An aspartate in a loop, its negative charge set directly beside a greasy leucine, marked the site on translation initiation factor 1A against which a series of nanobody variants was compared. The structures and binding outcomes described here were all predicted by computer, and none was measured.

Target sequence: MRCLSKKHQKQGDEHGGEIPLPNPDEGTIICGVVRHLGGDYLIAKCLDGVDRKIRIPGKLRRKVWITEGDIILVGLWDFSSEKGEVVYKYGKNEVNKLVEKGVVPKEFIDALSELI

Starting nanobody, numbered sequentially rather than by an antibody scheme: EVQLVESGGGLVQAGGSLRLFCAASGFTSSPALMAWLRQAPGKRREWVAMIYSWGAALYADSVKDRFTISRDNAKNTVSLQMNSLKPEDTAIYFCAARAPFFKSLKDSKIHWGQGTQVTVSS

The two are predicted to dock like this:
């Protein structure tokens, strides 16, 4: 059960046209990157209102560049944790679709812009 | 002080339905997230369903299409309609909530209810 985040890490850097959605069984939640902490770590504000320290797994770091303001899918060990790992980085078009689907409110995107 | 109170649990035959309710008090604004979790004997607590203040809802695969979560932001209530119940749905069901804190790192605590027992007989 606790290995779900590791599977998410391996799969989160590929997409075949479908946008990965948060899933409670996978322990995933959408977050916005507020700041790099240096090394492999980020501070992110998540849709549940919690700021978290998020690790970028090495395999994902080699494939994607994550910057402040990016929207990411984060895997948590449990929902009360203030820590997590990046599973996926959404591109600009994918973020627009998340907003259109109501998964991410526009107000979250706007508020994130003010934090960075 | 924040308090969450669950109700609506009970004993039901397999194939039946129950509706759980949770009333949240002590919040000054609508929680960003309200959720239902469950814990069966000898198992760890698991997420069942969650719903954000803007209405987006997410479900565990095992309950998808059978359970429906809904919330009333004005009353800070959340409910879980559980249809087509199975013996494996037997558990203590907990309500949970988090308040929105977009400007601050403090107070990211999840608030929990005491739980309500749901028992599904075969």
């Amino acid at each position: 059960m606790r290995c779900l985040s590791k599977k998410h890490q391996k799969q989160g850097d590929e997409h075949g046209g479908e946008i990965p959605l948060p899933n409670p069984d996978e322990g995933t939640i959408i977050c916005g990157v507020v700041r790099h902490l240096g090394g492999d770590y980020l501070i992110a504000k998540c849709l549940d209102g919690v700021d978290r320290k998020i690790r970028i797994p090495g395999k994902l770091r080699r494939k994607v560049w994550i910057t402040e303001g990016d929207i990411i899918l984060v895997g948590l060990w449990d929902f009360s944790s203030e820590k997590g790992e990046v599973v996926y980085k959404y591109g600009k078009n994918e973020v627009n679709k998340l907003v259109e689907k109501g998964v991410v409110p526009k107000e979250f995107i706007d508020a994130l812009s003010e934090l960075i | 002080e924040v308090q969450l109170v669950e109700s609506g649990g009970g004993l039901v035959q397999a194939g039946g339905s129950l509706r759980l309710f949770c009333a949240a008090s002590g919040f000054t604004s609508s929680p960003a997230l309200m959720a239902w979790l469950r814990q069966a004997p000898g198992k760890r607590r698991e997420w069942v369903a969650m719903i954000y203040s803007w209405g987006a809802a997410l479900y565990a695969d095992s309950v998808k299409d059978r359970f429906t979560i809904s919330r009333d932001n004005a009353k800070n209530t959340v409910s879980l309609q559980m249809n087509s119940l199975k013996p494996e749905d037997t558990a203590i069901y907990f309500c949970a909530a988090r308040a929105p804190f977009f400007k601050s790192l403090k107070d990211s605590k999840i608030h929990w209810g005491q739980g309500t027992q749901v028992t599904v007989s075969s």

In the starting complex, the binder's Ala32 and Leu33 in CDR1 and Arg98 in CDR3 surrounded that aspartate, target Asp48. CDR2 lay against target Pro22, Pro24, Leu47 and Pro105, while several binder side chains gathered around target Phe79. Each step applied one or more swaps to the running best, initially this design.

The first step was Trp54Phe in CDR2, and it came out behind in the prediction. The tryptophan had rested against target Leu47 and Pro105 and hydrogen-bonded to the backbone of Gly102. Phenylalanine is smaller and has no ring NH to donate, a plausible reason for the loss, although the variant could not be placed reliably on the target.

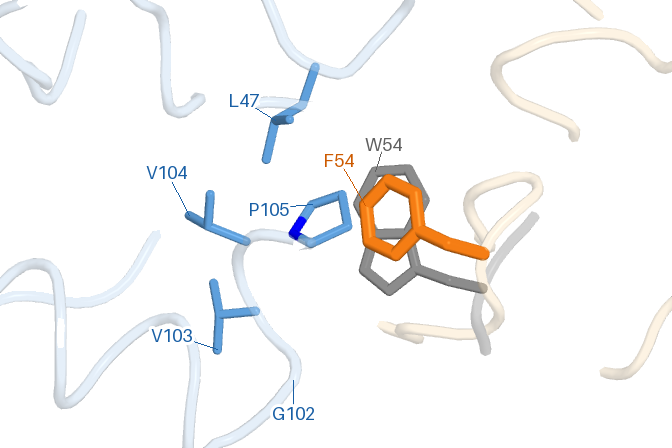
Trp54Phe near target Leu47, Gly102 and Pro105, with the old side chain in gray, the new one in orange and target residues in blue. Each close-up shows one of several predicted models, with close polar atoms joined by dashes; some don't hold up in repeat predictions, and the text doesn't count them.

With Leu58Tyr, also in CDR2, computed binding went up sharply. Both side chains lay against target Pro22 and Pro24, but a flat aromatic face often stacks well on proline rings, so tyrosine probably fitted the same partners better. Binder Trp54 also gained a hydrogen bond to the backbone of target Val103. This variant became the running best.

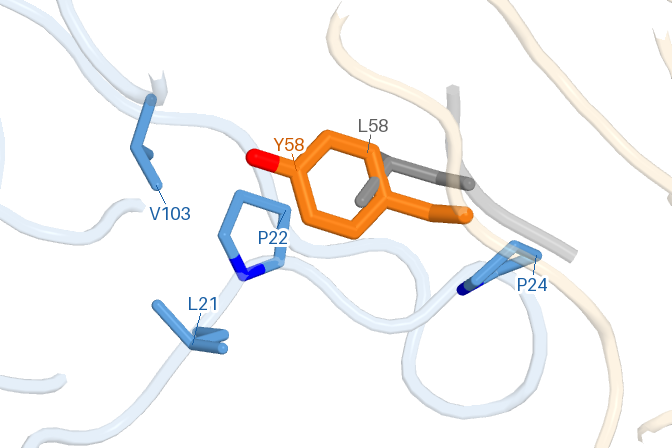
Leu58Tyr beside target Pro22, Pro24 and Val103.

Tyr52Phe and Tyr58Trp in CDR2 were then combined with Arg98Tyr in CDR3, and the predicted effect was strongly negative. Tyr52 had contacted target Leu47 and Asp48, Tyr58 had covered the two prolines, and Arg98 had formed a salt bridge with target Asp48 and a hydrogen bond to the Phe79 backbone. Losing the positive charge was a reasonable suspect, but with three swaps and no dependable structure, blame could not be assigned.

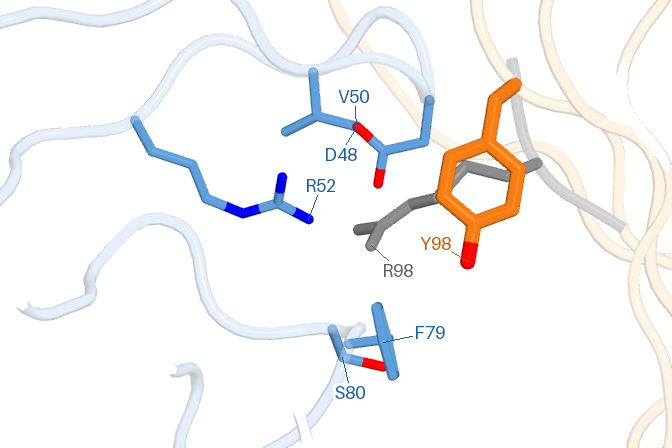
Arg98Tyr among target Asp48, Val50, Arg52 and Phe79.

Ser108Ala in CDR3 came out far behind in the prediction. The serine had only grazed target Val50, and the alanine made similarly faint contact with Gly49 and Val50. These contacts did not explain so large a loss. The hydroxyl may have helped to hold the binder's own loop in shape.

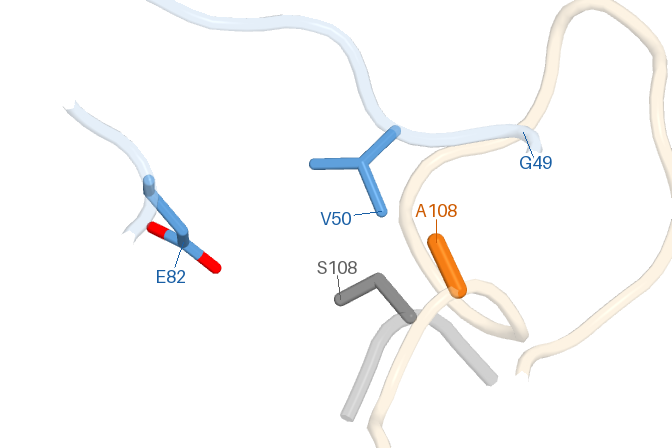
Ser108Ala near target Gly49, Val50 and Glu82.

The next step joined Ala32Leu in CDR1 to Ala99Pro and Ile110Glu in CDR3, and computed binding went down steeply. Ala32 had sat against target Asp48, Ala99 had brushed Asp48 and Gly49, and Ile110 had leaned on Ser80. The variant had no trustworthy bound arrangement. Crowding at the aspartate or an added negative charge near it could have hurt, but the swaps were not separated here.

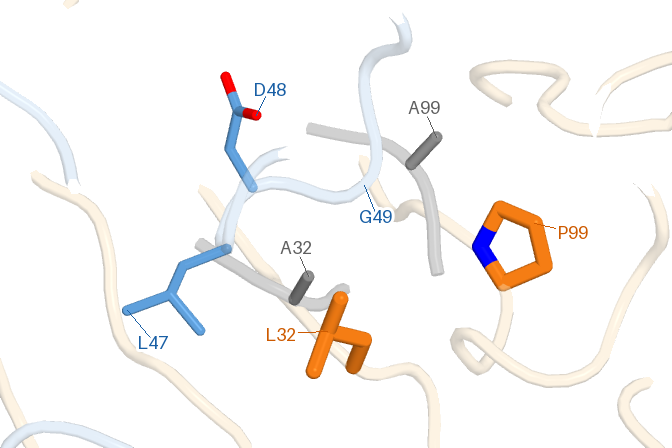
Ala32Leu and Ala99Pro beside target Leu47, Asp48 and Gly49.

Tyr59Gln in CDR2, together with Phe101Ile and Ser108Ile in CDR3, had a large negative predicted effect. Phe101 had lain against target Gly49 and Phe108, whereas Tyr59 had merely skimmed Asn23 and Pro24, and Ser108 had skimmed Val50. The new contacts were too uncertain to read. The result agreed with a preference for serine at binder position 108, though either lost aromatic ring might also have mattered.

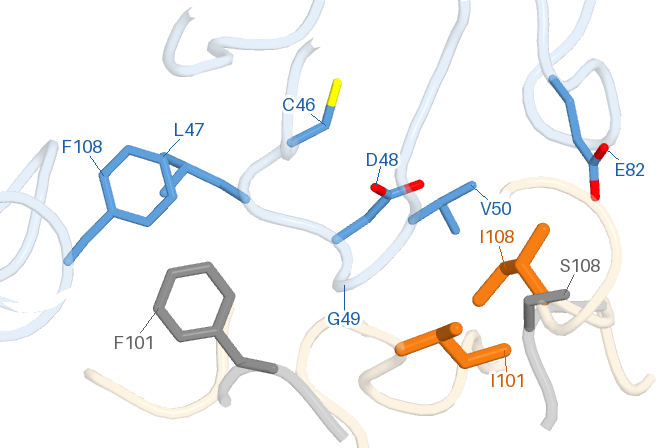
Phe101Ile and Ser108Ile laid onto the earlier design's pose, near target Gly49, Val50 and Phe108.

Leu33Ser in CDR1 sent computed binding far down. The leucine had pressed against target Asp48, and with serine the binder found no convincing placement. A hydroxyl might seem a natural partner for an aspartate, but serine is short, and the leucine's bulk was probably needed to fill the space beside it.

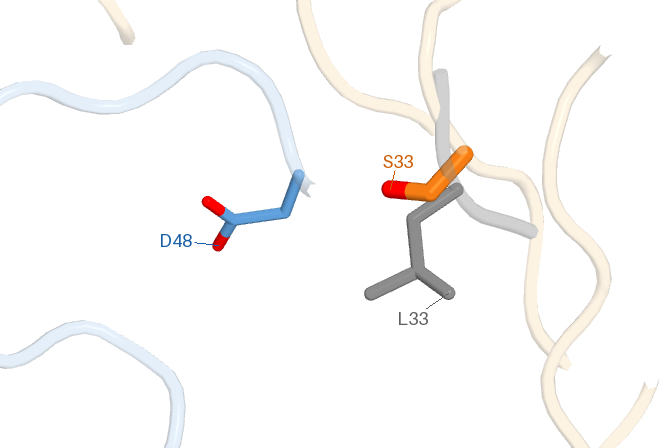
Leu33Ser next to target Asp48.

Three CDR3 swaps, Pro100Gly, Asp107Pro and Ile110Leu, together came out ahead in the prediction. Pro100 had made no lasting contact, while glycine lightly touched target Asp48 and Gly49. Binder position 107 had no stable target partner in either form, and Leu110 met target Ser80 more loosely than isoleucine had. The contacts thus explained little. Because glycine frees a backbone and proline restrains it, the gain may have come from loop shape. All three swaps entered the running best.

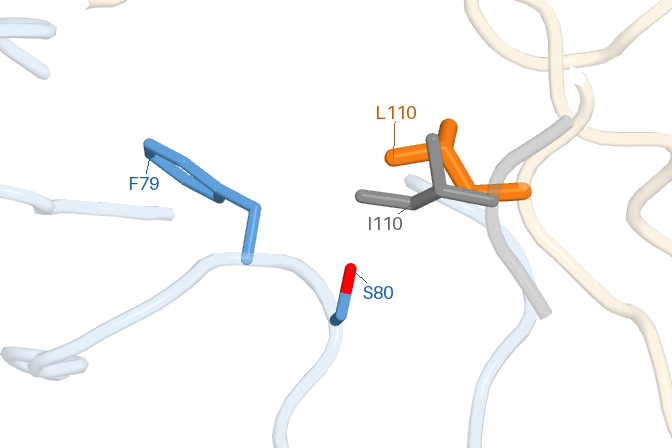
Ile110Leu beside target Phe79 and Ser80.

When Ala32Val in CDR1 accompanied Ala56Pro and Tyr58Glu in CDR2, the variant fell far behind in the prediction. Ala32 had adjoined target Asp48, Ala56 had just reached Gly102 and Val103, and Tyr58 had covered Pro22 and Pro24. No reliable complex emerged. A charged glutamate would be a poor match for proline rings, but the branched valine or the new backbone constraint could also have contributed.

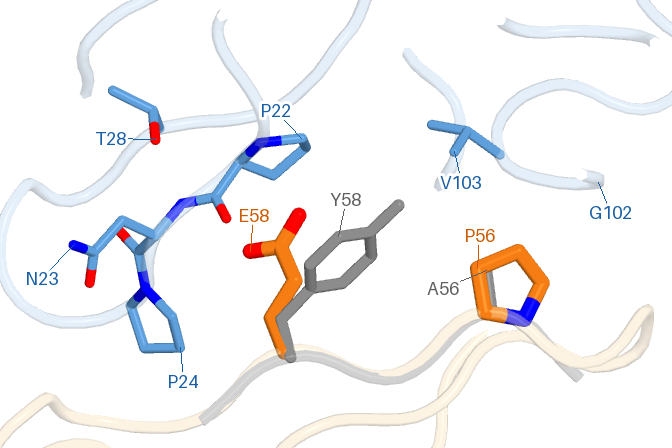
Tyr58Glu and Ala56Pro laid onto the earlier design's pose, near target Pro22, Pro24, Gly102 and Val103.

For Leu33Val in CDR1, the predicted effect was negative. Valine, one carbon shorter, scarcely reached target Asp48 where leucine had made firm contact, and binder Trp54 lost its hydrogen bond to target Val103. Hydrophobic character alone therefore seemed insufficient without the length to span the gap.

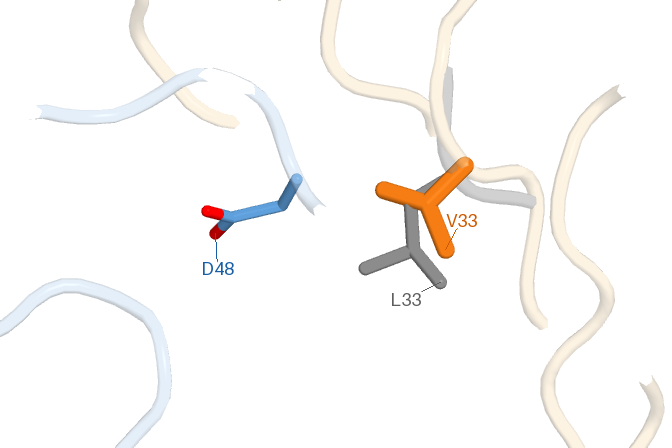
Leu33Val next to target Asp48.

Computed binding went up with Phe101Asn in CDR3. In the running best, the phenyl ring had by then been making only glancing contact with target Lys45 and Gly49. Asn101 instead formed a hydrogen bond to Lys45, a strand residue. Since that bond involved backbone, the smaller polar residue may have helped by letting the loop settle against the strand, while shedding an underused greasy ring. The swap was carried forward.

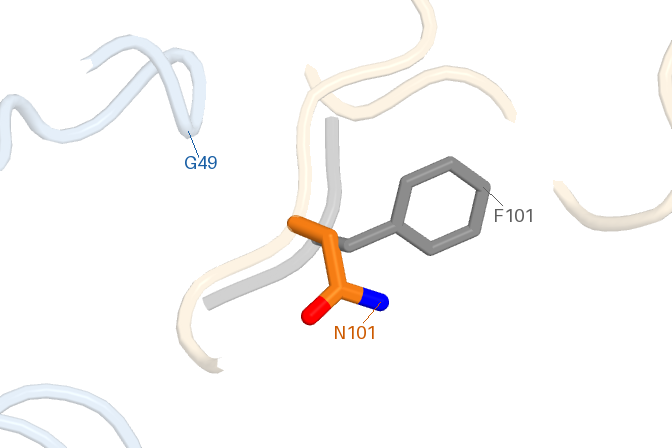
Phe101Asn near target Gly49.

Arg98Leu in CDR3 had a strongly negative predicted effect. Leucine still lay against target Asp48 and Val50, but the salt bridge to Asp48 and the hydrogen bond to the Phe79 backbone were gone. Those polar links apparently outweighed any repulsion between the arginine and nearby target Arg52. Binder Phe102 also shifted from target Leu47 to Lys45 and Ala111.

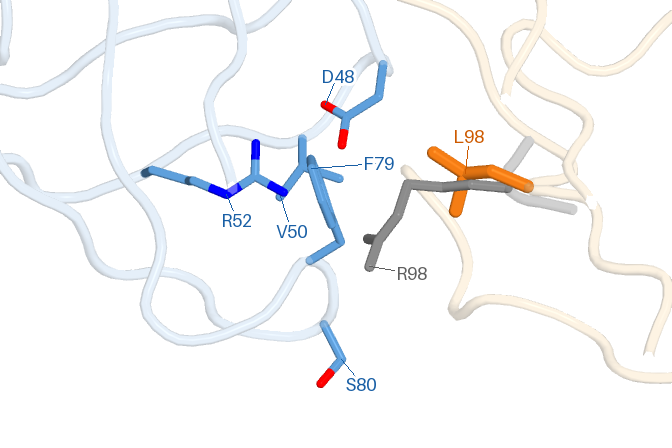
Arg98Leu among target Asp48, Val50, Arg52 and Phe79.

Leu33Gly in CDR1 left the design far behind in the prediction. Without a side chain, the position lost its hold on target Asp48, and the changes spread. Binder Arg98 no longer nestled against that aspartate, Met50 left target Pro24, and Trp54 lost its bond to target Val103. New framework contacts, from binder Leu37 to target Phe79 and from binder Trp47 to target Pro24 and Gly27, did not compensate. Like serine and valine, glycine suggested that leucine's size supported the interface.

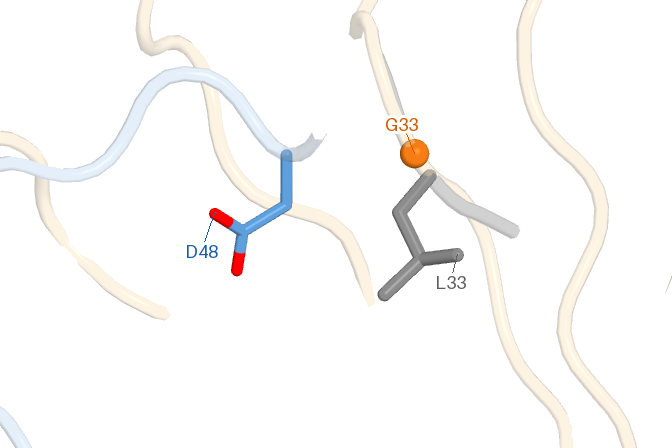
Leu33Gly next to target Asp48.

With Trp54Glu in CDR2, computed binding went down by a wide margin. The tryptophan had covered target Leu47 and Pro105 while hydrogen-bonding to the backbone at Gly102 and Val103. The variant's position on the target was uncertain, but glutamate offers neither a broad nonpolar face nor a side-chain donor. Phenylalanine, which kept an aromatic face, had cost less in its own comparison.

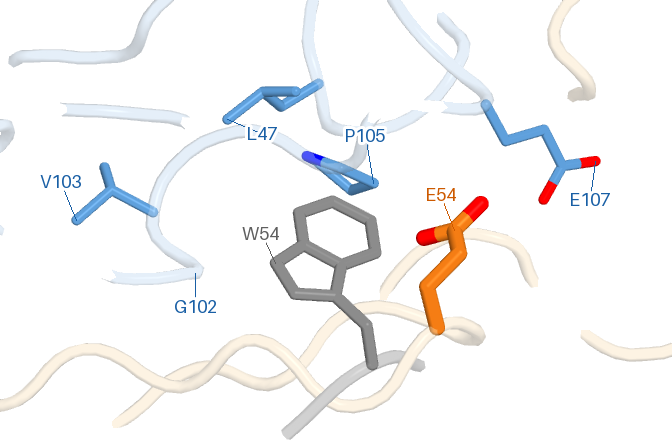
Trp54Glu near target Leu47, Gly102, Val103, Pro105 and Glu107.

Ala99Pro in CDR3 left predicted binding essentially unchanged. Neither residue held a persistent contact with the target, although binder Phe102 again traded target Leu47 for Lys45 and Ala111. This tolerance hinted that Ala32Leu or Ile110Glu had caused the earlier loss in combination, though the surrounding loop had since changed. The running best kept its alanine.

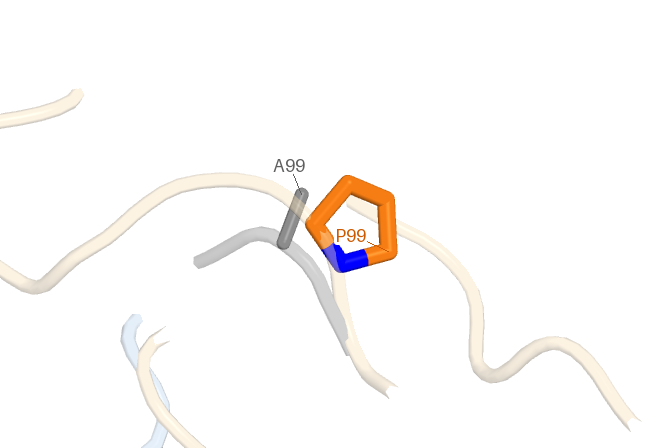
Ala99Pro, with no target residue close enough to be drawn.

Gly100Pro restored the starting residue at that CDR3 position and came out behind in the prediction. Both residues lightly touched target Asp48 and Gly49, and binder Phe102 made the same shift as in the neutral Ala99Pro step, so the contacts offered no clear cause. The single swap did show that glycine was favored here, perhaps because it permits a backbone shape that proline cannot adopt. Glycine stayed.

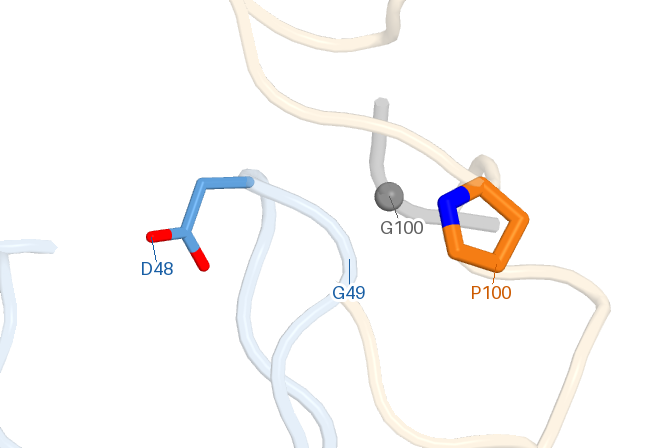
Gly100Pro beside target Asp48 and Gly49.

The best design overall was therefore the one reached with Phe101Asn, which also carried Leu58Tyr, Pro100Gly, Asp107Pro and Ile110Leu. It came out far ahead of the start in the prediction, and its interface was modelled with confidence.

Its sequence: EVQLVESGGGLVQAGGSLRLFCAASGFTSSPALMAWLRQAPGKRREWVAMIYSWGAAYYADSVKDRFTISRDNAKNTVSLQMNSLKPEDTAIYFCAARAGNFKSLKPSKLHWGQGTQVTVSS

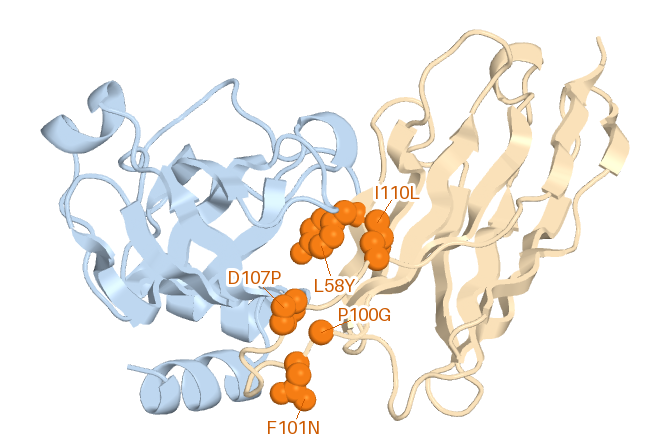
The whole final complex, with the target in pale blue, the binder in pale orange and the side chains that differ from the start as orange spheres.

Against this target, the predictions favored a binder that met Asp48 with both charge and bulk: arginine at 98 for the salt bridge and the bond to the target's Phe79 backbone, and leucine at 33 for reach. In CDR2 they favored tryptophan at 54, covering target Leu47 and Pro105 while bonding to nearby backbone, and tyrosine at 58 over target Pro22 and Pro24. Binder Trp47 and Met50 on target Phe79, and binder Phe102 against target Leu47 and Phe108, added nonpolar contact but were never varied.

In CDR3 the predictions preferred glycine at 100, asparagine at 101 near target Lys45, and serine at 108 despite its slight contact. The swaps they argued against were those that shortened position 33, removed the charge at 98, put a smaller ring or an acid at 54, stiffened 100 with proline, or took the hydroxyl from 108.